Interviewer: The target is a HAD-superfamily hydrolase from Prolixibacteraceae, possibly one domain of it: MTFKAVIFDFNGTLFWDTPFHNKAWDLFLERYQLPLTDQEKDEKIHGKPNKAIFNALFNREVSTEELTGFIYEKEKLYQEICLREQQNLADGVPELLNFLKQQQIDYTIATSAEINNLRFFFKQFKLDKWFDPERVVFDDGVLPGKPQPDSFQKAMNVLNCAPEECIIFEDSIAGIQAAEAAGAGKIIIVNSTGADYSQYKHEVIESFLDLDKNFFRSN
The starting binder is a 63-residue minibinder: MRKELSPERVKELLEFGKELGIPEEEVLDYIDFRAWVANQQDEFNEETAFKAVKRFVERKAKR
How does it sit on the target?

Designer: Its placement is unsettled: the modelling gives no pose clear enough to read contacts from. The binder itself is a small helical protein. Helix 2 runs roughly from the mid-20s to the low 40s, and helix 3 follows after a short loop. Every verdict on binding here comes from scoring the interfaces of predicted structures; nothing is measured.

Interviewer: The first mutation is Q40R, near the end of helix 2. What changes?

Designer: Gln40 is neutral and polar, with no reliable contacts to list. Arg40 is expected to hurt binding. The new pose is just as unclear, so the contacts don't explain the loss.

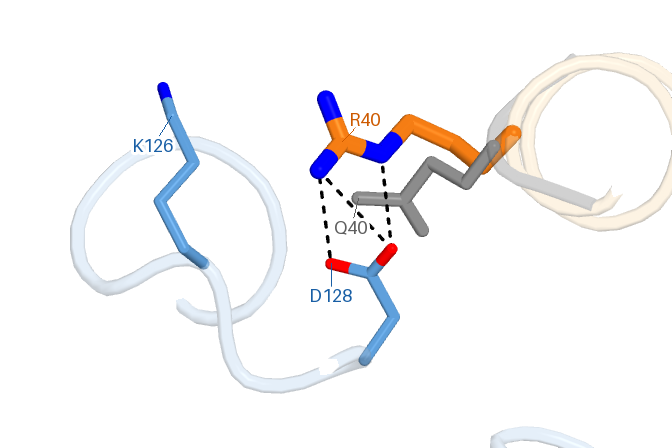
Q40R on the binder, with the old side chain gray, the new one orange, and target residues Lys126 and Asp128 blue. Here and below, any dashes link polar atoms that lie close in one sampled model; the discussion ignores those that don't recur across predictions.

Interviewer: Next is F56M, in helix 3.

Designer: That trades an aromatic ring for a flexible, still greasy chain. Again there is no trustworthy contact for Phe56 beforehand. The variant scores below the parent sequence, and with Met56 the placement stays unresolved, so any reason would be a guess.

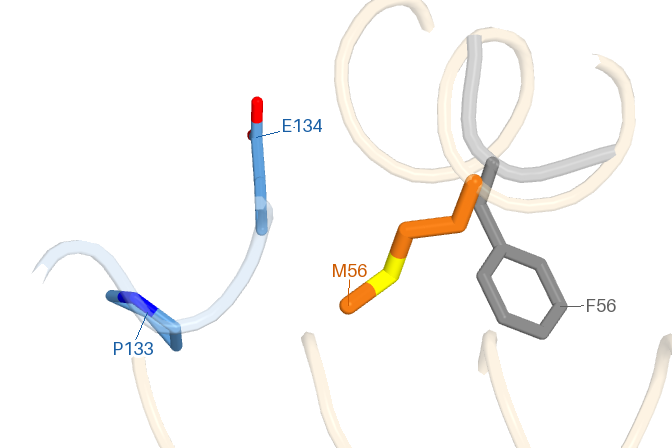
F56M on the binder, with target residues Pro133 and Glu134.

Interviewer: Now two mutations together in helix 2: D32N and F33E.

Designer: One removes a negative charge; the other replaces an aromatic ring with an acid. Neither old residue has a readable contact. The pair brings a large predicted gain and becomes the parent sequence. A clear pose now appears: Asn32 rests against the target's Ile115 and hydrogen-bonds to Asn116, while Glu33 lies along Thr68, Ile71 and Tyr72. Glu33 also sits near the target's Glu114, a like charge that probably costs something. The round can't say which mutation matters more.

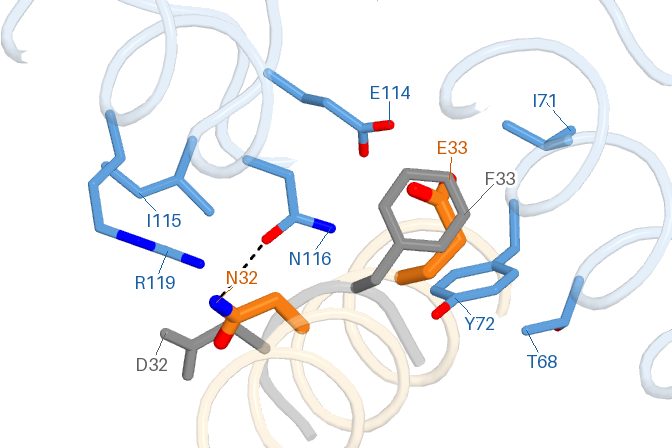
D32N and F33E on the binder, with target residues Thr68, Ile71, Tyr72, Glu114, Ile115, Asn116 and Arg119.

Interviewer: The next pair is R2K, in the N-terminal loop, and R59V, in helix 3.

Designer: In the parent sequence, Arg2 lies against the target's Asp140, and Arg59 forms a salt bridge with its Glu65. Together the mutations are predicted to destabilize the complex badly, and the clear pose is lost. Val59 has no charge to offer Glu65, which may contribute, but the two changes aren't separated.

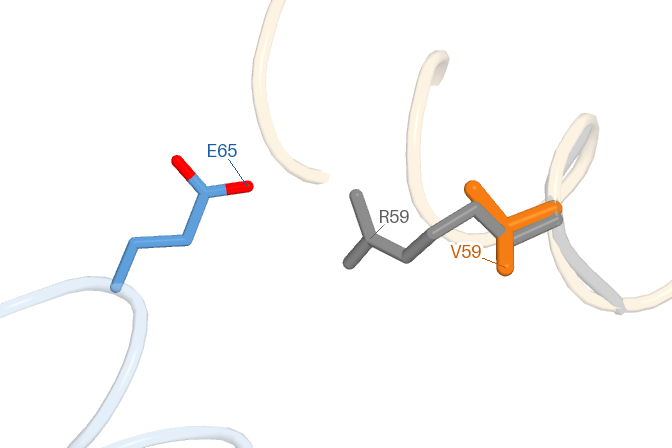
R59V on the binder, with target residue Glu65.

Interviewer: K60E reverses a charge in helix 3. What was Lys60 doing?

Designer: Nothing steady at the interface. Even so, K60E is predicted to improve binding, and it is carried forward. Glu60 touches nothing on the target either. Elsewhere, Val37 now meets Thr64 and Gln41 hydrogen-bonds to Lys51, but how a distant charge would cause that isn't clear.

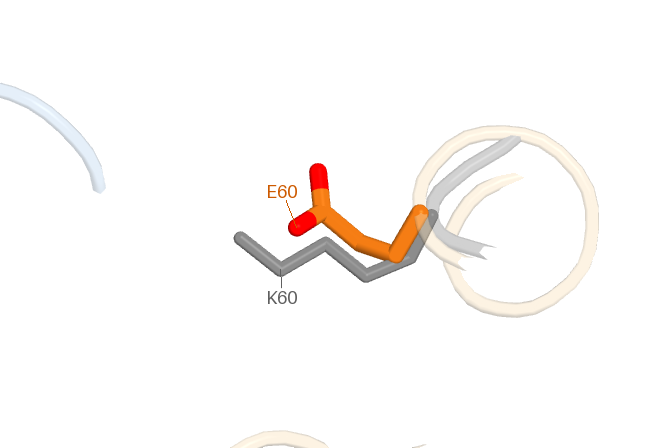
K60E on the binder, with no target residue close enough to be drawn.

Interviewer: Then D29Y and W36T, both in helix 2.

Designer: Asp29 is busy: it forms salt bridges with the target's Lys76 and Arg119, touches Tyr72, and its backbone hydrogen-bonds to Asn116. Trp36 covers Glu114, Asp139, Asp140 and Gly141, with a hydrogen bond to Asp139. Replacing both brings a large predicted loss, and no clear pose survives. Losing the acid that faces two basic residues is a plausible factor, though this round alone can't assign blame.

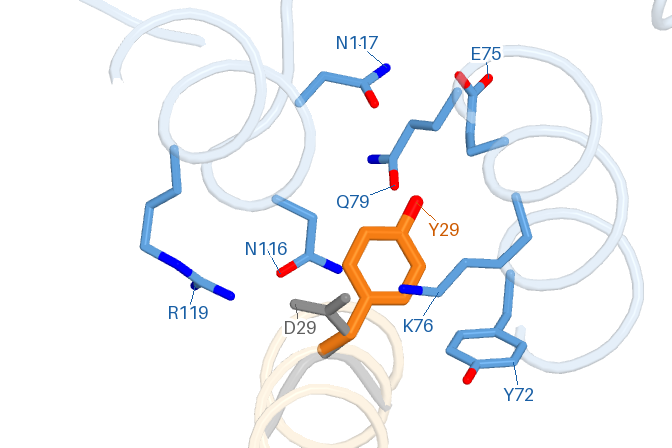
D29Y on the binder, with target residues Tyr72, Glu75, Lys76, Gln79, Asn116, Asn117 and Arg119.

Interviewer: D29Y returns, this time with Q40R.

Designer: Asp29 has the same contacts as before, and Gln40 only grazes Gly141. The double mutant scores far below the parent sequence. Yet Arg40 gains a salt bridge with the target's Asp139, and Tyr29 keeps the backbone hydrogen bond to Asn116. What disappears is Asp29's pair of salt bridges, along with Arg59's to Glu65. The new contacts evidently don't make up for the losses.

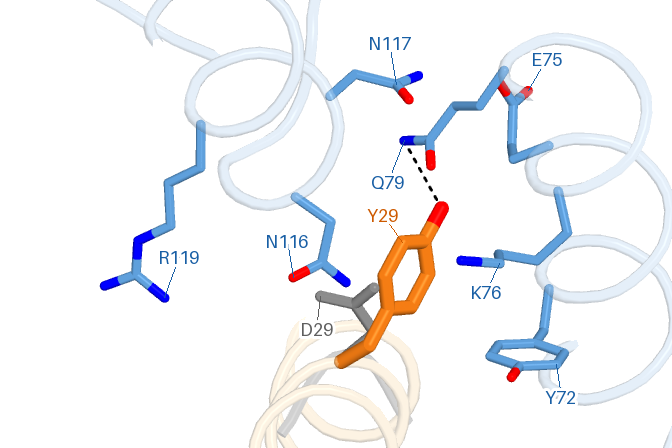
D29Y on the binder, with target residues Tyr72, Glu75, Lys76, Gln79, Asn116, Asn117 and Arg119.

Interviewer: What about E33M with W36T?

Designer: Glu33 still has that like charge nearby, and Trp36 still covers the acidic stretch around Asp139. Swapping both is expected to help, so this becomes the parent sequence. Met33 keeps Thr68, Ile71 and Tyr72 and adds Glu114, while Thr36 makes only light contact. Removing the charge clash is a likely benefit, but the mutations came as a pair.

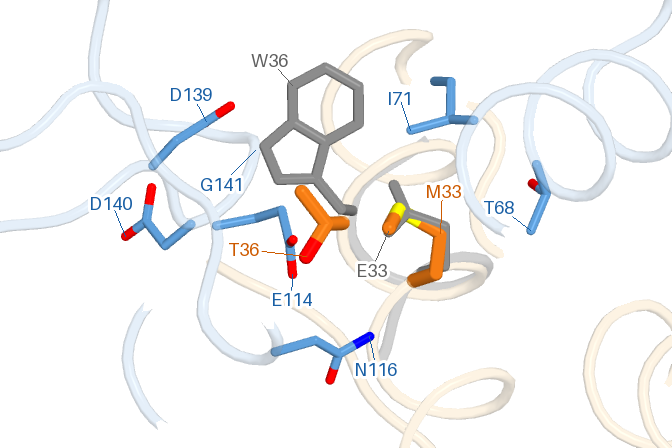
E33M and W36T on the binder, with target residues Thr68, Ile71, Glu114, Asn116, Asp139, Asp140 and Gly141.

Interviewer: Next, R2L and D29Y.

Designer: Arg2 now hydrogen-bonds to the backbone of Asp140 and rests on Val142; Asp29 still holds Lys76 and Arg119. The pair is predicted to impair binding severely. Leu2 hardly touches the loop, and Tyr29 contacts Tyr72, Lys76 and Asn116 without any salt bridge. Both lost polar interactions could matter.

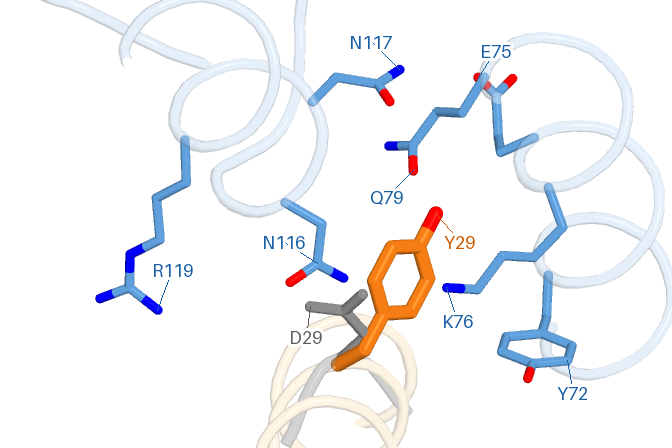
D29Y on the binder, with target residues Tyr72, Glu75, Lys76, Gln79, Asn116, Asn117 and Arg119.

Interviewer: T36Y and Q41L put larger or greasier side chains on helix 2.

Designer: Thr36 has little contact, while Gln41 hydrogen-bonds to the target's Lys51. The result is level with the parent sequence, which stays. Tyr36 settles over Glu114 and Asp139 to Gly141, with a hydrogen bond to Asp139; Leu41 touches Lys51 and Thr64 but can't hydrogen-bond through its side chain. Gains and losses may offset each other.

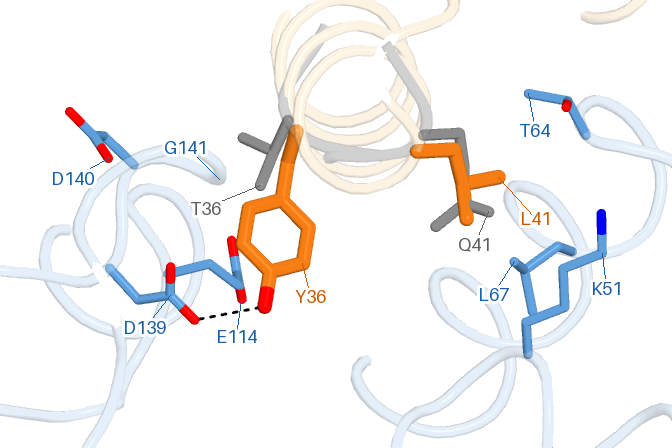
T36Y and Q41L on the binder, with target residues Lys51, Thr64, Leu67, Glu114, Asp139, Asp140 and Gly141.

Interviewer: And T36Y with R34V?

Designer: Arg34 lies against Thr68, and Thr36 is as before. No real change is predicted, so the parent sequence stands. Tyr36 regains the same broad contact, while the shorter Val34 barely reaches Thr68. Again, more contact at position 36 brings no visible advantage.

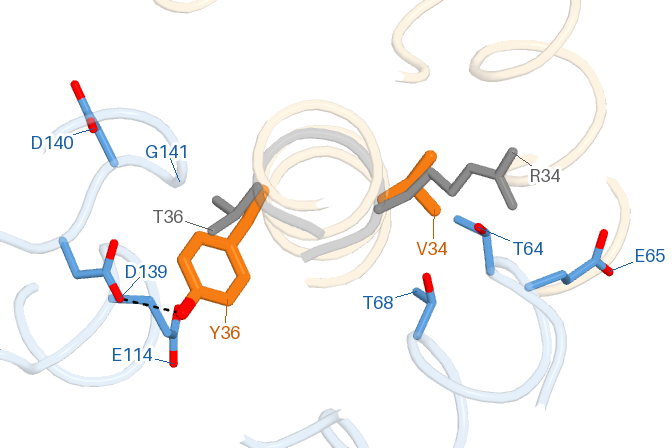
T36Y and R34V on the binder, with target residues Thr64, Glu65, Thr68, Glu114, Asp139, Asp140 and Gly141.

Interviewer: D29V comes with A52K, in helix 3.

Designer: Asp29 has its salt bridges to lose, and Ala52 sits against the target's Glu65. A large predicted loss follows, and the binder adopts a different pose. Val29 meets Gly69, Tyr72 and Glu73; Lys52 finds no steady partner. An uncharged Val can't replace the acid's pairing with Lys76 and Arg119, though A52K may share the blame.

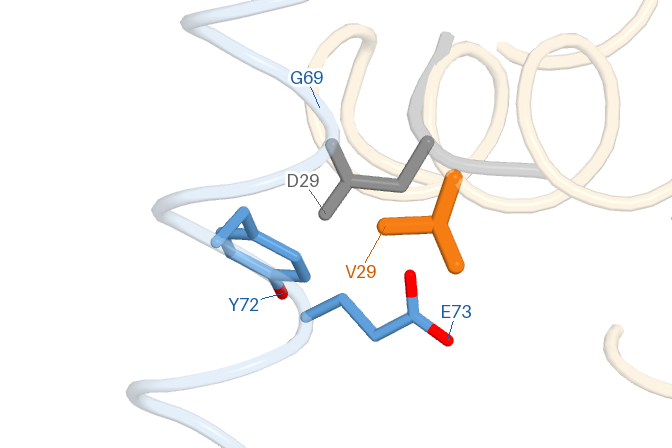
D29V on the binder, with target residues Gly69, Tyr72 and Glu73.

Interviewer: Now D29Y alone?

Designer: This isolates the swap of that acid for a neutral aromatic. It is predicted to destabilize the complex, plainly rather than drastically. Tyr29 keeps the backbone hydrogen bond to Asn116 and adds one to Gln79, and Glu26 picks up a salt bridge with Lys76. Still, Asp29's own salt bridges are gone, the likeliest reason for the drop.

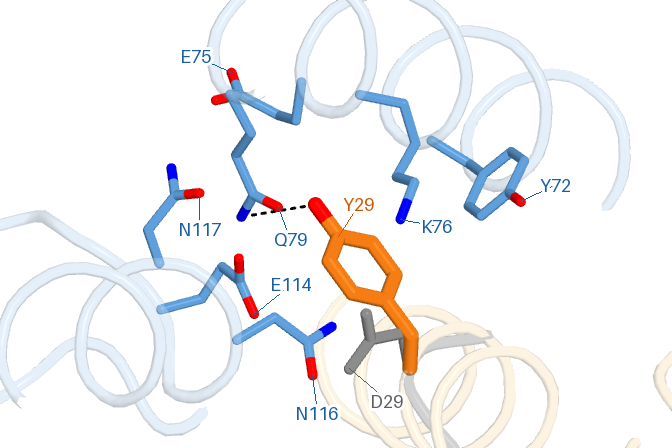
D29Y on the binder, with target residues Tyr72, Glu75, Lys76, Gln79, Glu114, Asn116 and Asn117.

Interviewer: Q41E adds an acid opposite Lys51.

Designer: Gln41 already hydrogen-bonds to that lysine. The mutation scores neither clearly above nor below the parent sequence. Glu41 does form a salt bridge with Lys51, but it seems to replace one good interaction with another.

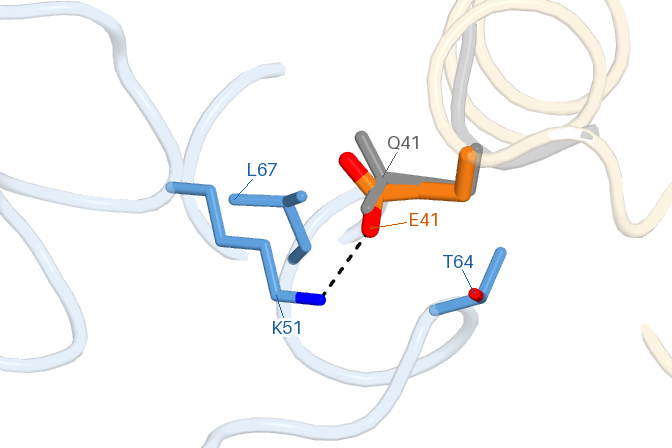
Q41E on the binder, with target residues Lys51, Thr64 and Leu67.

Interviewer: And E47D, in helix 3?

Designer: Glu47 has no steady contact with the target. The prediction is essentially unchanged, and Asp47 makes no contact either. A same-charge swap away from the interface fits that result.

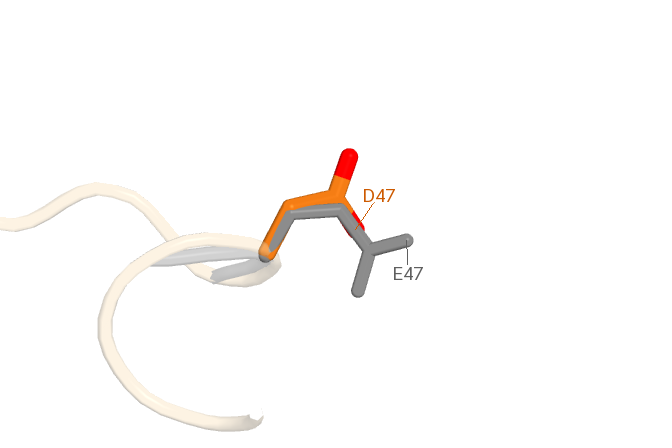
E47D on the binder, with no target residue close enough to be drawn.

Interviewer: Which sequence finishes as the best?

Designer: The parent sequence from the E33M and W36T round, which carries D32N, F33M, W36T and K60E relative to the start and is predicted to bind far better: MRKELSPERVKELLEFGKELGIPEEEVLDYINMRATVANQQDEFNEETAFKAVKRFVEREAKR

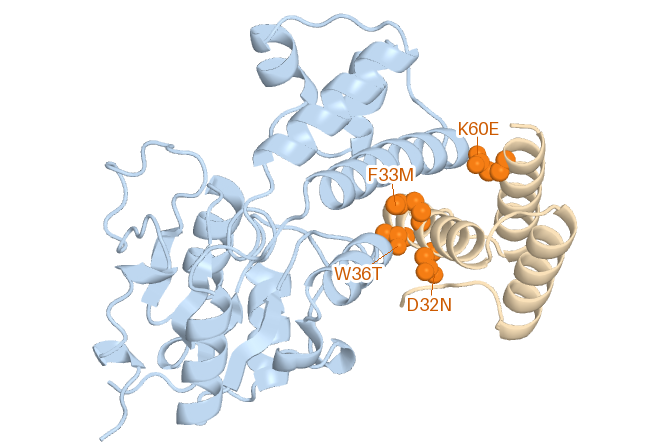
The whole final complex, with the target pale blue, the binder pale orange, and side chains that differ from the start shown as orange spheres.

Interviewer: So what does this target want from a binder?

Designer: The predictions favor helix 2 as the core of the interface. Position 29 has the firmest lesson: keep an acid facing Lys76 and Arg119. Tyr loses alone and in every pair, and Val loses alongside A52K. At 32, a small polar Asn suits Asn116; at 33, a greasy, uncharged Met suits Thr68, Ile71 and Tyr72 and avoids an acid beside Glu114. Both of those arrived in pairs, so their separate worth is uncertain.

Position 36 looks tolerant, and 41 accepts Glu, with Leu also level when paired with T36Y. Around the edges, Arg2 reaches the Asp140 loop, and Arg55 and Arg59 pair with Glu65. Keeping those basic residues is sensible, though position 55 is untested and the others changed only in pairs. Phe56, which rests on Tyr72 in the final model, is also worth keeping, since Met scored below it in the starting design. Above all, avoid giving up a matched charge for extra surface contact.